The target was a VCBS repeat-containing protein from Mucilaginibacter, possibly a single domain of it.

Target sequence: MPQWFLESFKKHHLNDRYEIKPYLKPGFLQADFNGDGVIDIAVPVTENKTHKGGILLIHGNTGEWFVFGAGTNFGNGSDNFLNWLKKWKLYRDKVVYETTFDKDDNITGSRTVKLKRPGIELLMLENIAPDPVAVICWNGKKYIWIHQGE

Starting nanobody, numbered sequentially rather than by an antibody scheme: QVQLVESGGGSVQAGGSLRLSCAASGRTDNIFRMAWFRQAPGKERENVAVIKEISGKTYYAESVKGRFTISRDNAKNTVYLQMNSLKPEDTAVYYCAAIAYVKNPNGGYDLEVYWGQGTQVTVSS

Modelled complex:
């Protein structure tokens, strides 16, 4: 774990709310997630109050931080990743296909999403199909949850 | 919510065949994958086969490829696992699973896994 991440974690008082918990392998991911040329780090965490699991990501250049799950609702993802999340890895392909829904929440197909930056692939215990469950990535303004599976 | 009931388990000699069924009731239109898992005594639960709901594409664990076939009958809301050329190492409790998108309070979708109760398959040598 790079020292700058631990320093940023303490500087932002994130240890008051979250605990770094190595419930995923590898224990952290690093890439230029926001595309600014500086390595960013994502780490599995639990929320101290609820013990709900999620991911903390800190941008290496700015120190801006983001939490996915761990008691925080994030896009279309749950607030507790420990209920289903088994594996994770970097996603480096330039194209991903997002599951689409109608107004009654029926699955209708998929659409093409182009990626300019690496993302985080999330996998559940069902994992012999080639697609992840979701990809988290930066869209230029915020992190988004891209549903996978179809 | 979906409910899953497995059936078709039992005892068979090595080289034999069994067909497992998984009947789905309740909401099924938010399911994007159906899967079979198995758990042998003292081992971790493992994914055996997957069928994608929209495309119909199927995927298999290497240990069962060529011997097991997952299929779906949409008219009956039932998923099957045809198990041929059974081996003693296929002995396990077999579980049906549905992986669904469920609307969350924020207007997005949570990913939920629903399990059946399991059915025992025993393959004697």
């Amino acid at each position: 774990m790079p020292q700058w991440f631990l320093e940023s974690f303490k500087k932002h008082h994130l240890n008051d709310r979250y605990e770094i918990k190595p419930y995923l392998k590898p224990g952290f991911l690093q890439a230029d997630f926001n595309g600014d040329g500086v390595i960013d780090i994502a780490v599995p965490v639990t929320e101290n109050k609820t013990h709900k699991g999620g991911i903390l990501l800190i941008h290496g250049n700015t120190g801006e931080w983001f939490v996915f799950g761990a008691g925080t609702n994030f896009g279309n993802g749950s607030d507790n990743f420990l209920n289903w999340l088994k594996k994770w890895k970097l996603y480096r392909d330039k194209v991903v296909y997002e599951t689409t829904f109608d107004k009654d929440d029926n699955i209708t197909g998929s659409r093409t999403v182009k990626l300019k930056r690496p993302g985080i692939e999330l996998l559940m215990l069902e994992n012999i199909a080639p697609d992840p469950v979701a990809v988290i990535c930066w869209n230029g303004k915020k992190y988004i949850w891209i549903h996978q599976g179809e | 919510q979906v409910q899953l009931v497995e059936s078709g388990g039992g005892s068979v000699q090595a080289g034999g065949s069994l067909r497992l069924s998984c009947a789905a009731s309740g909401r099924t239109d938010n399911i994007f994958r159906m899967a079979w898992f198995r758990q042998a005594p003292g081992k971790e639960r493992e994914n055996v086969a997957v069928i994608k709901e929209i495309s119909g594409k199927t995927y298999y664990a290497e240990s069962v490829k060529g011997r097991f076939t997952i299929s779906r009958d949409n008219a009956k809301n039932t998923v099957y696992l045809q198990m041929n050329s059974l081996k003693p190492e296929d002995t396990a409790v077999y579980y049906c699973a549905a992986i669904a998108y469920v609307k969350n309070p924020n207007g997005g979708y949570d990913l939920e896994v629903y399990w059946g109760q399991g059915t025992q398959v025993t393959v004697s040598s």

Every structure and outcome described here was predicted by computation, and none has been tested experimentally.

The first variant combined Tyr59Lys in CDR2 with Leu111Asp in CDR3 and was much less likely to bind, by the model. In the starting design, which served as the template, Tyr59 lay against the target's Ile128, Ala129 and Pro130, while Leu111 met the target's Met124 and Val133. The variant could not be placed reliably, so its contacts could not be read. Both changes brought a charge to a nonpolar surface, where the cost of shedding water was unlikely to be repaid, and either could have been responsible.

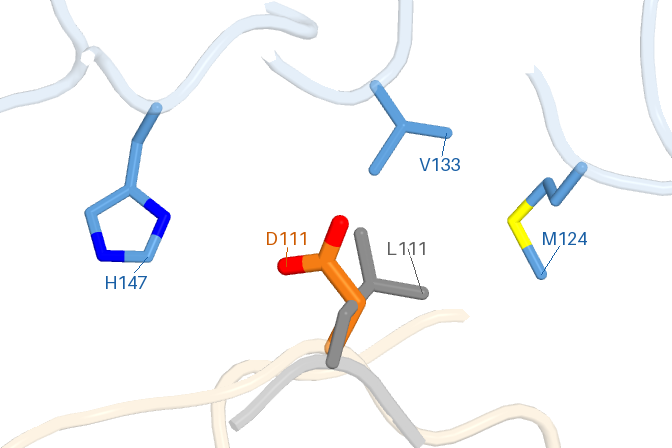
Leu111Asp laid onto the template's pose near the target's Met124, Val133 and His147, with the old side chain in gray, the new one in orange and target residues in blue. Dashes in these pictures mark polar contacts in a single prediction; the text goes by what most predictions agree on, which may be fewer bonds.

Ile99Gln, alone in CDR3, was predicted to destabilize the complex. The binder's Ile99 had rested against the target's Met124, and with glutamine there the model found no convincing arrangement for the two proteins. A polar amide was probably a poor substitute for hydrocarbon beside the methionine. The template kept its isoleucine.

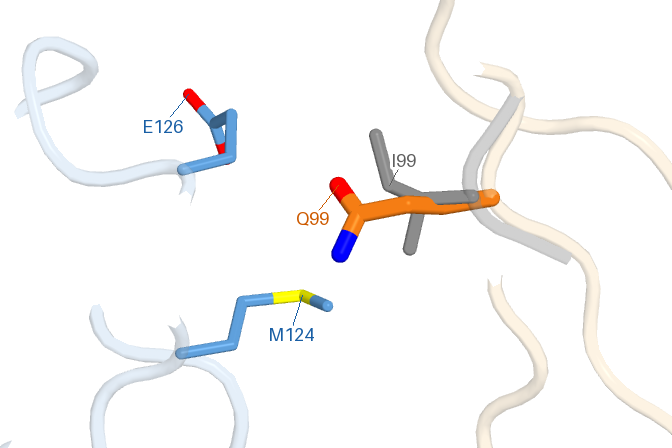
Ile99Gln laid onto the template's pose, beside the target's Met124 and Glu126.

Pairing Ser55Ile in CDR2 with Asn104His in CDR3 made binding less likely, by the model. Ser55 had formed a backbone hydrogen bond with the target's Glu150, and Asn104 had only grazed the target loop from Gly75 to Gly77. The variant's pose was uncertain, and the old contacts offered little explanation, since a backbone bond can in principle survive a new side chain. Neither change was kept.

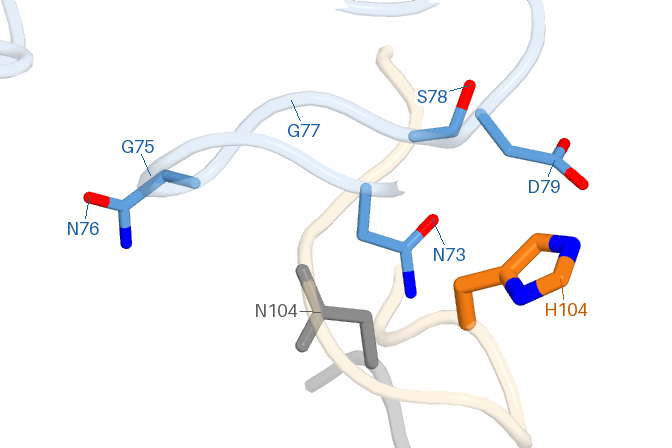
Asn104His beside the target loop that includes Asn73, Gly75, Asn76 and Gly77.

Asp29Gly in CDR1, together with Tyr109Leu and Leu111Pro in CDR3, was predicted to stabilize the complex greatly. Asp29 had leaned on the target's Asn106, whereas Gly29 made a backbone-to-backbone hydrogen bond with the target's Ile107. Losing the side chain may have let the chains approach more closely, and it removed a negative charge near the target's Asp104 and Asp105. Leu109 gave up the tyrosine's hydrogen bond to the target's Asp105 and its contact with His147, but stayed against Asn76, Phe101 and Asp105 and gained a main-chain hydrogen bond with Asn76. Pro111 retained the target's Met124 and Val133 and added Trp84, a good partner for a proline ring, which may also have stiffened CDR3.

Elsewhere, the binder's Lys52 traded its salt bridge with the target's Asp131 for hydrogen bonds to the backbone of Pro130 and Glu150. The gain could not be assigned to any one change, and all three went into the new template.

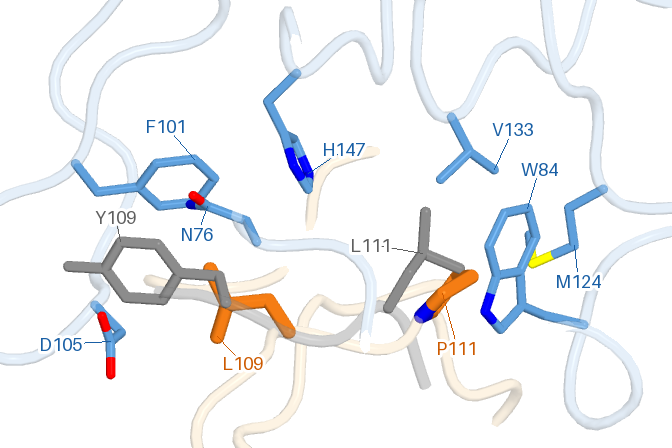
Tyr109Leu and Leu111Pro among the target's Asn76, Trp84, Phe101, Asp105, Met124 and Val133.

With Arg33Leu in CDR1 and Tyr101Trp in CDR3, the nanobody became more likely to bind, by the model. Arg33 had made a salt bridge with the target's Asp131 and a hydrogen bond to the backbone of Pro130, while leucine hardly reached Asp131. Trp101 lost the tyrosine's hydrogen bonds to the target backbone at Gln148 and Gly149. It kept the contacts with the target's Phe101, Ile107 and His147, however, and extended to Val133, which the binder's Pro111 no longer touched. The larger ring plausibly filled this mostly nonpolar site well enough to outweigh the lost polar bonds, though it was not tested alone. Both changes were carried forward.

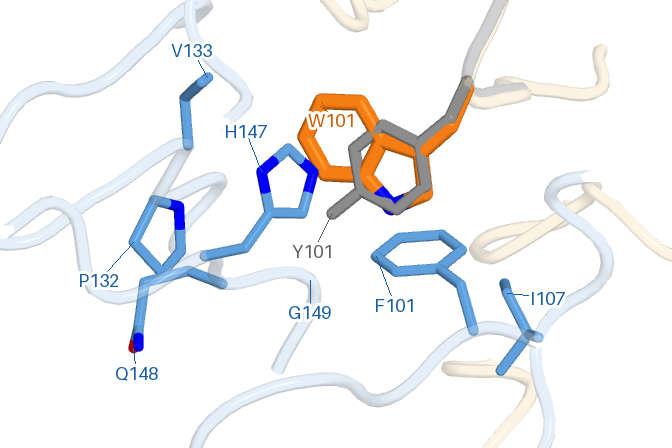
Tyr101Trp among the target's Phe101, Ile107, Val133, His147, Gln148 and Gly149.

The variant carrying Ile54Gln in CDR2 and Pro111Leu in CDR3 was far less likely to bind, by the model. Ile54 had sat against the target's Thr99, Ile107 and Glu150, and Pro111 against Trp84 and Met124. No dependable pose emerged without them. Leucine had been workable at 111 in the starting design, which cast some suspicion on the polar glutamine, but the loss of proline's rigidity could have mattered just as much. The template stood.

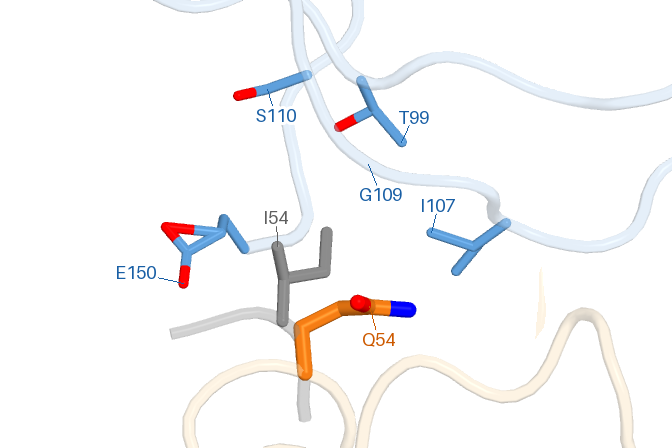
Ile54Gln near the target's Thr99, Ile107, Gly109 and Glu150.

Phe32Ser in CDR1 and Gly108Tyr in CDR3 together were predicted to destabilize the complex severely. Phe32 had covered the target's Met124 and Gly149, and serine made only glancing contact with Ile107 and Gly149. Tyr108 reached the target's Asn73, Gly75 and Asn76, on a loop that the glycine had merely skimmed. Meanwhile the binder's Asn106 lost its hydrogen bonds to the target's Asn73 and Asp79, and the binder's Val50 left Ile128. The tyrosine's added surface apparently did not make up for a missing aromatic ring or a disturbed CDR3, and the pair was dropped.

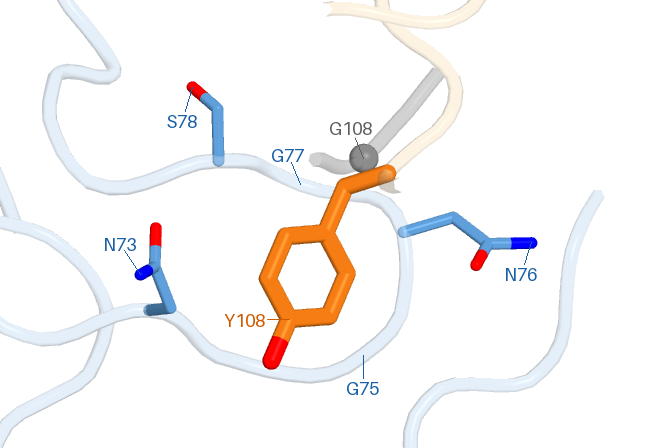
Gly108Tyr beside the target's Asn73, Gly75, Asn76, Gly77 and Ser78.

Leu109Lys and Asp110Pro, neighbors in CDR3, sharply lowered the modelled likelihood of binding. Leu109 had been bonded through its backbone to the target's Asn76 and nestled against Phe101, Asp105 and His147. Lysine lost all of this and only brushed the target's Trp84. Pro110 lay against that tryptophan but could not reproduce the aspartate's hydrogen bonds to it and to Ser78. The whole nanobody shifted, breaking the salt bridge from its Lys103 to the target's Asp105 and the hydrogen bonds of its Asn106. This stretch seemed to help fix the binder's orientation, and the template was left as it was.

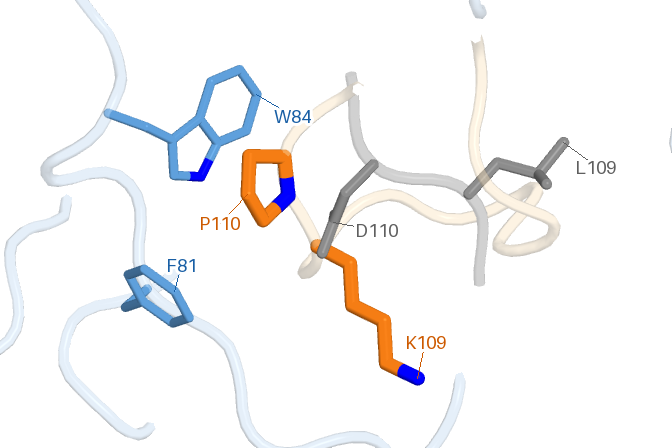
Leu109Lys and Asp110Pro near the target's Phe81 and Trp84, with the old binder laid onto the new pose.

For Arg27Ser with Gly29Glu, both in CDR1, the prediction was a much less stable complex. Arg27 had donated hydrogen bonds to the target's Asn106 and to the backbone of Asp104 and Asp105, whereas serine made no lasting contact. Glu29 lost the glycine's main-chain bond with the target's Ile107 and scarcely met Asn106. Farther away, the binder's Asn106 again let go of the target's Asn73 and Asp79. Removing a positive charge and adding a negative one probably suited this acidic loop badly, and neither change was retained.

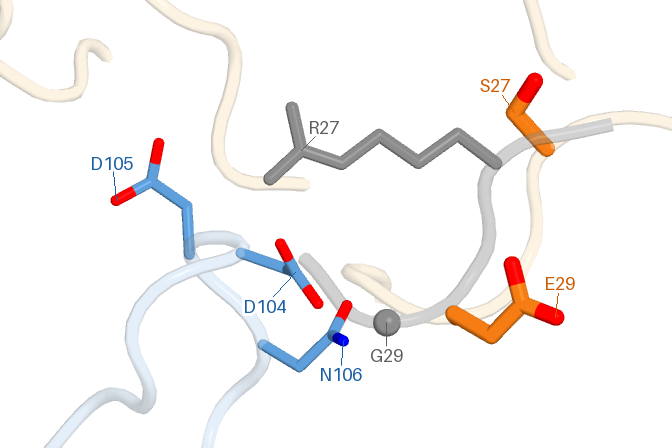
Arg27Ser and Gly29Glu beside the target's Asp104, Asp105 and Asn106.

A variant with Gly107Gln and Pro111Trp in CDR3 was much less likely to bind, by the model. Gly107 had been only lightly in touch with the target's Asn73, while Pro111 had fitted against Trp84 and Met124. The model could not settle on a pose. Tryptophan may have been too bulky for the proline's place, or the loop may have needed the backbone freedom of glycine. The template kept both of its residues.

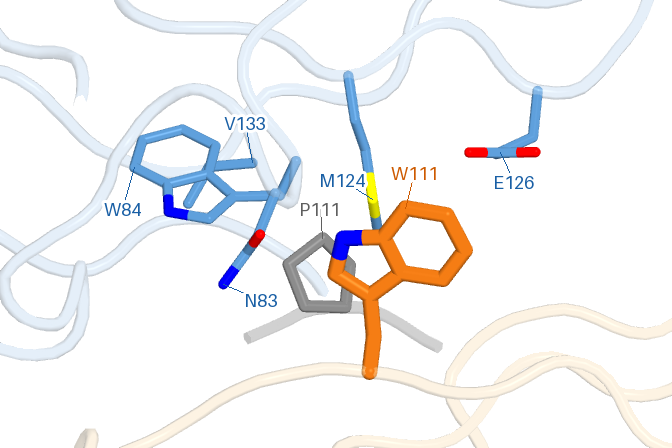
Pro111Trp near the target's Asn83, Trp84, Met124, Glu126 and Val133.

Val50Leu in CDR2 with Lys103His in CDR3 was predicted to destabilize the complex. Leu50 touched the same target residues as valine, Ile128 and Ala129, but the nearby Tyr59 of the binder lost the target's Pro130. His103 touched and hydrogen bonded to the target's Asp105, replacing the lysine's salt bridge. A mostly neutral histidine was likely a weaker partner for that carboxylate, although crowding by the leucine could also have contributed. The variant was set aside.

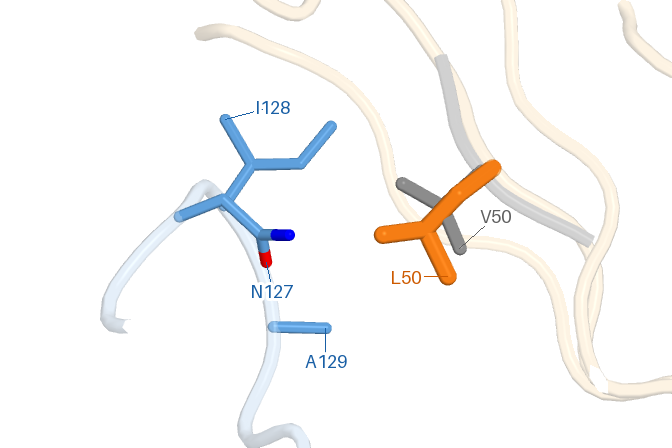
Val50Leu beside the target's Asn127, Ile128 and Ala129.

Asn30Arg in CDR1 and Lys52Tyr in CDR2 raised the likelihood of binding, by the model. Asn30 had hovered at the edge of the target's acidic loop, while arginine formed a salt bridge with Asp105 and a hydrogen bond to the backbone of Asp104. In part it replaced the binder's Arg27, which lost its bonds to the target's Asp104 and Asn106. Tyr52 preserved the lysine's hydrogen bond to the target's Pro130 backbone and its contact with Glu150, and added Ala129 and Gly149. Such small residues leave a surface that a flat ring can cover well. Either change could have helped, and both entered the template.

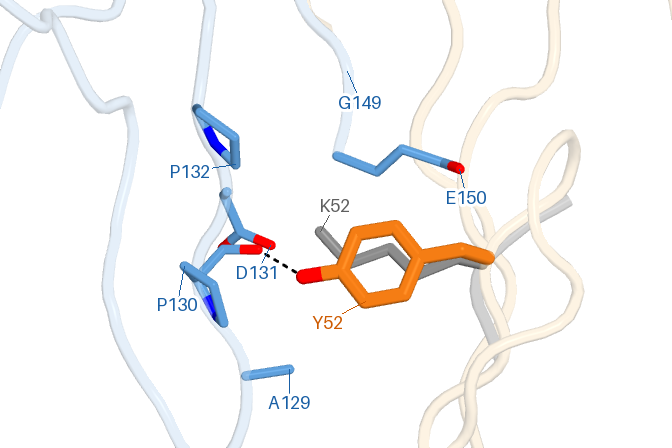
Lys52Tyr among the target's Ala129, Pro130, Asp131, Gly149 and Glu150.

On its own, Lys103Arg in CDR3 was predicted to stabilize the complex. Arginine kept the salt bridge to the target's Asp105 and added a hydrogen bond to the target's Asn76, although the binder's Arg30 lost its own salt bridge to Asp105. The broad guanidinium group probably helped by engaging two target loops at once, which neither lysine nor histidine had done. This variant became the template.

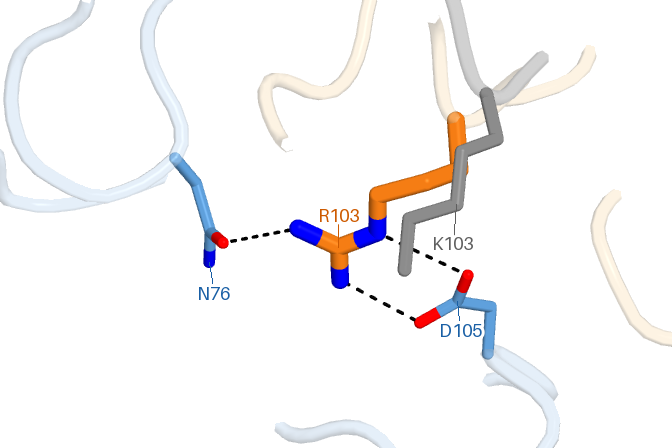
Lys103Arg with the target's Asn76 and Asp105.

Combining Arg30Gln in CDR1, Ile54Leu in CDR2 and Ile99Phe in CDR3 left the predicted stability essentially unchanged. Gln30 lost the arginine's hold on the target's Asp104 and Asp105, but the binder's Arg27 regained its bond to the Asp104 backbone. Leu54 stayed on the target's Ile107 and exchanged Thr99 and Glu150 for Gly109. Phe99 contacted the target's Leu125 instead of Met124, which the binder's Phe32 picked up. Neighbors seemed to cover the losses, and positions 54 and 99 both remained hydrophobic, though opposing effects may have canceled. The template was not replaced.

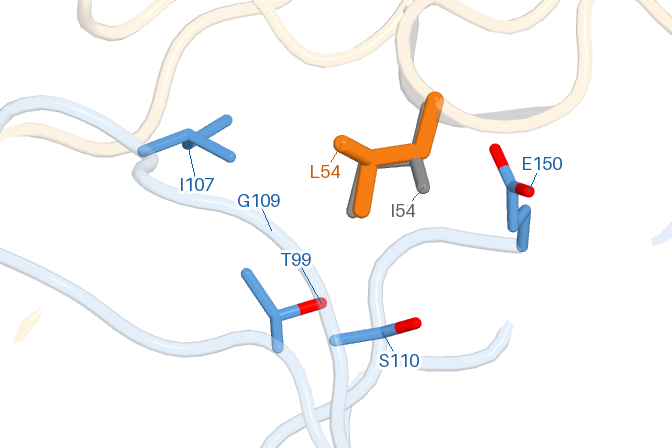
Ile54Leu near the target's Thr99, Ile107, Gly109 and Glu150.

Ile54Arg and Tyr59Leu in CDR2, with Arg103Pro in CDR3, made the nanobody far less likely to bind, by the model. Arg54 lay along the target's Gly109 and Glu150 and made a backbone hydrogen bond with the latter, but abandoned Thr99 and Ile107. Leu59 kept only Ala129 of the target stretch that tyrosine had covered, and the binder's Tyr52 lost the target's Ala129 and Gly149. Pro103 had neither the salt bridge to the target's Asp105 nor the bond to Asn76. Each change gave up contacts, so the blame could not be divided, and none was kept.

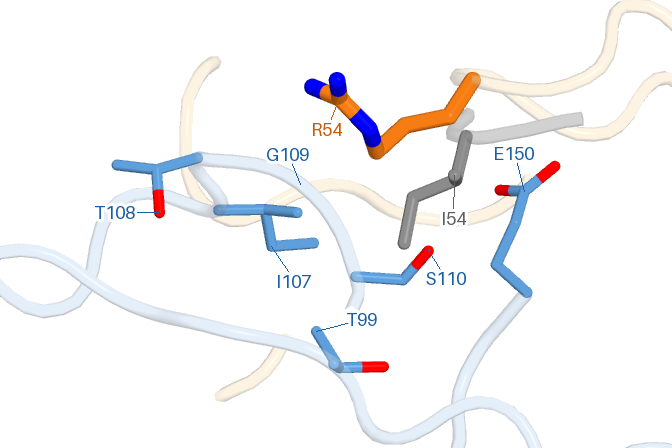
Ile54Arg near the target's Thr99, Ile107, Gly109, Ser110 and Glu150.

The best design was therefore the template that emerged from Lys103Arg, carrying Asp29Gly, Asn30Arg, Arg33Leu, Lys52Tyr, Tyr101Trp, Lys103Arg, Tyr109Leu and Leu111Pro. The model placed it confidently and found it far more likely to bind than the starting nanobody.

Final sequence: QVQLVESGGGSVQAGGSLRLSCAASGRTGRIFLMAWFRQAPGKERENVAVIYEISGKTYYAESVKGRFTISRDNAKNTVYLQMNSLKPEDTAVYYCAAIAWVRNPNGGLDPEVYWGQGTQVTVSS

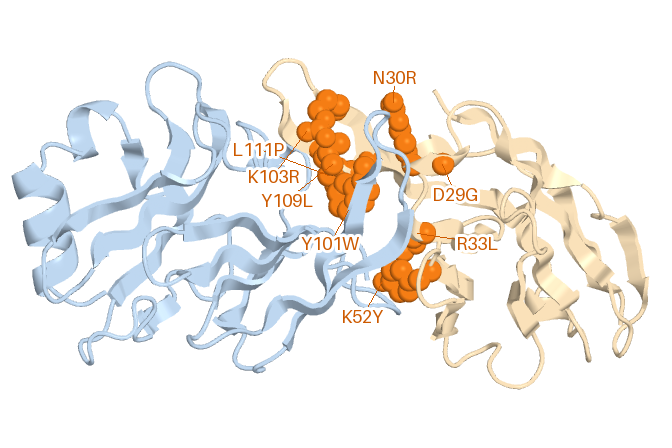
The whole final complex, with the target in pale blue, the binder in pale orange and the side chains that differ from the start as orange spheres.

The predictions favored a hydrophobic center built by CDR3, with the binder's Trp101 and Leu109 against the target's Phe101 and His147, a compact Pro111 against Trp84 and Met124, and a nonpolar residue at 99. Next to these, the best design held Phe32 over the target's Gly149, Val50, Tyr52 and Tyr59 along the target's Ile128 to Pro130, and an aliphatic residue at 54 against Ile107. At the target's Asp104 and Asp105 loop, the model preferred positive charge, most clearly arginine at binder position 103, with an arginine at 27 or 30 bonding to the target backbone and glycine at 29. The better designs also used the binder's Asn106 and Asp110 to hydrogen bond with the target's Asn73, Ser78, Asp79 and Trp84, while a salt bridge to Asp131 appeared dispensable.

The predictions disfavored polar or charged side chains at binder positions 54, 99, 109 and 111, an acid at 29, loss of the aromatic rings at 32 and 59, and larger residues at 107, 108 or, in place of proline, 111. Only the changes to Gln99 and Arg103 were tested alone, so the remaining preferences were inferred from combinations.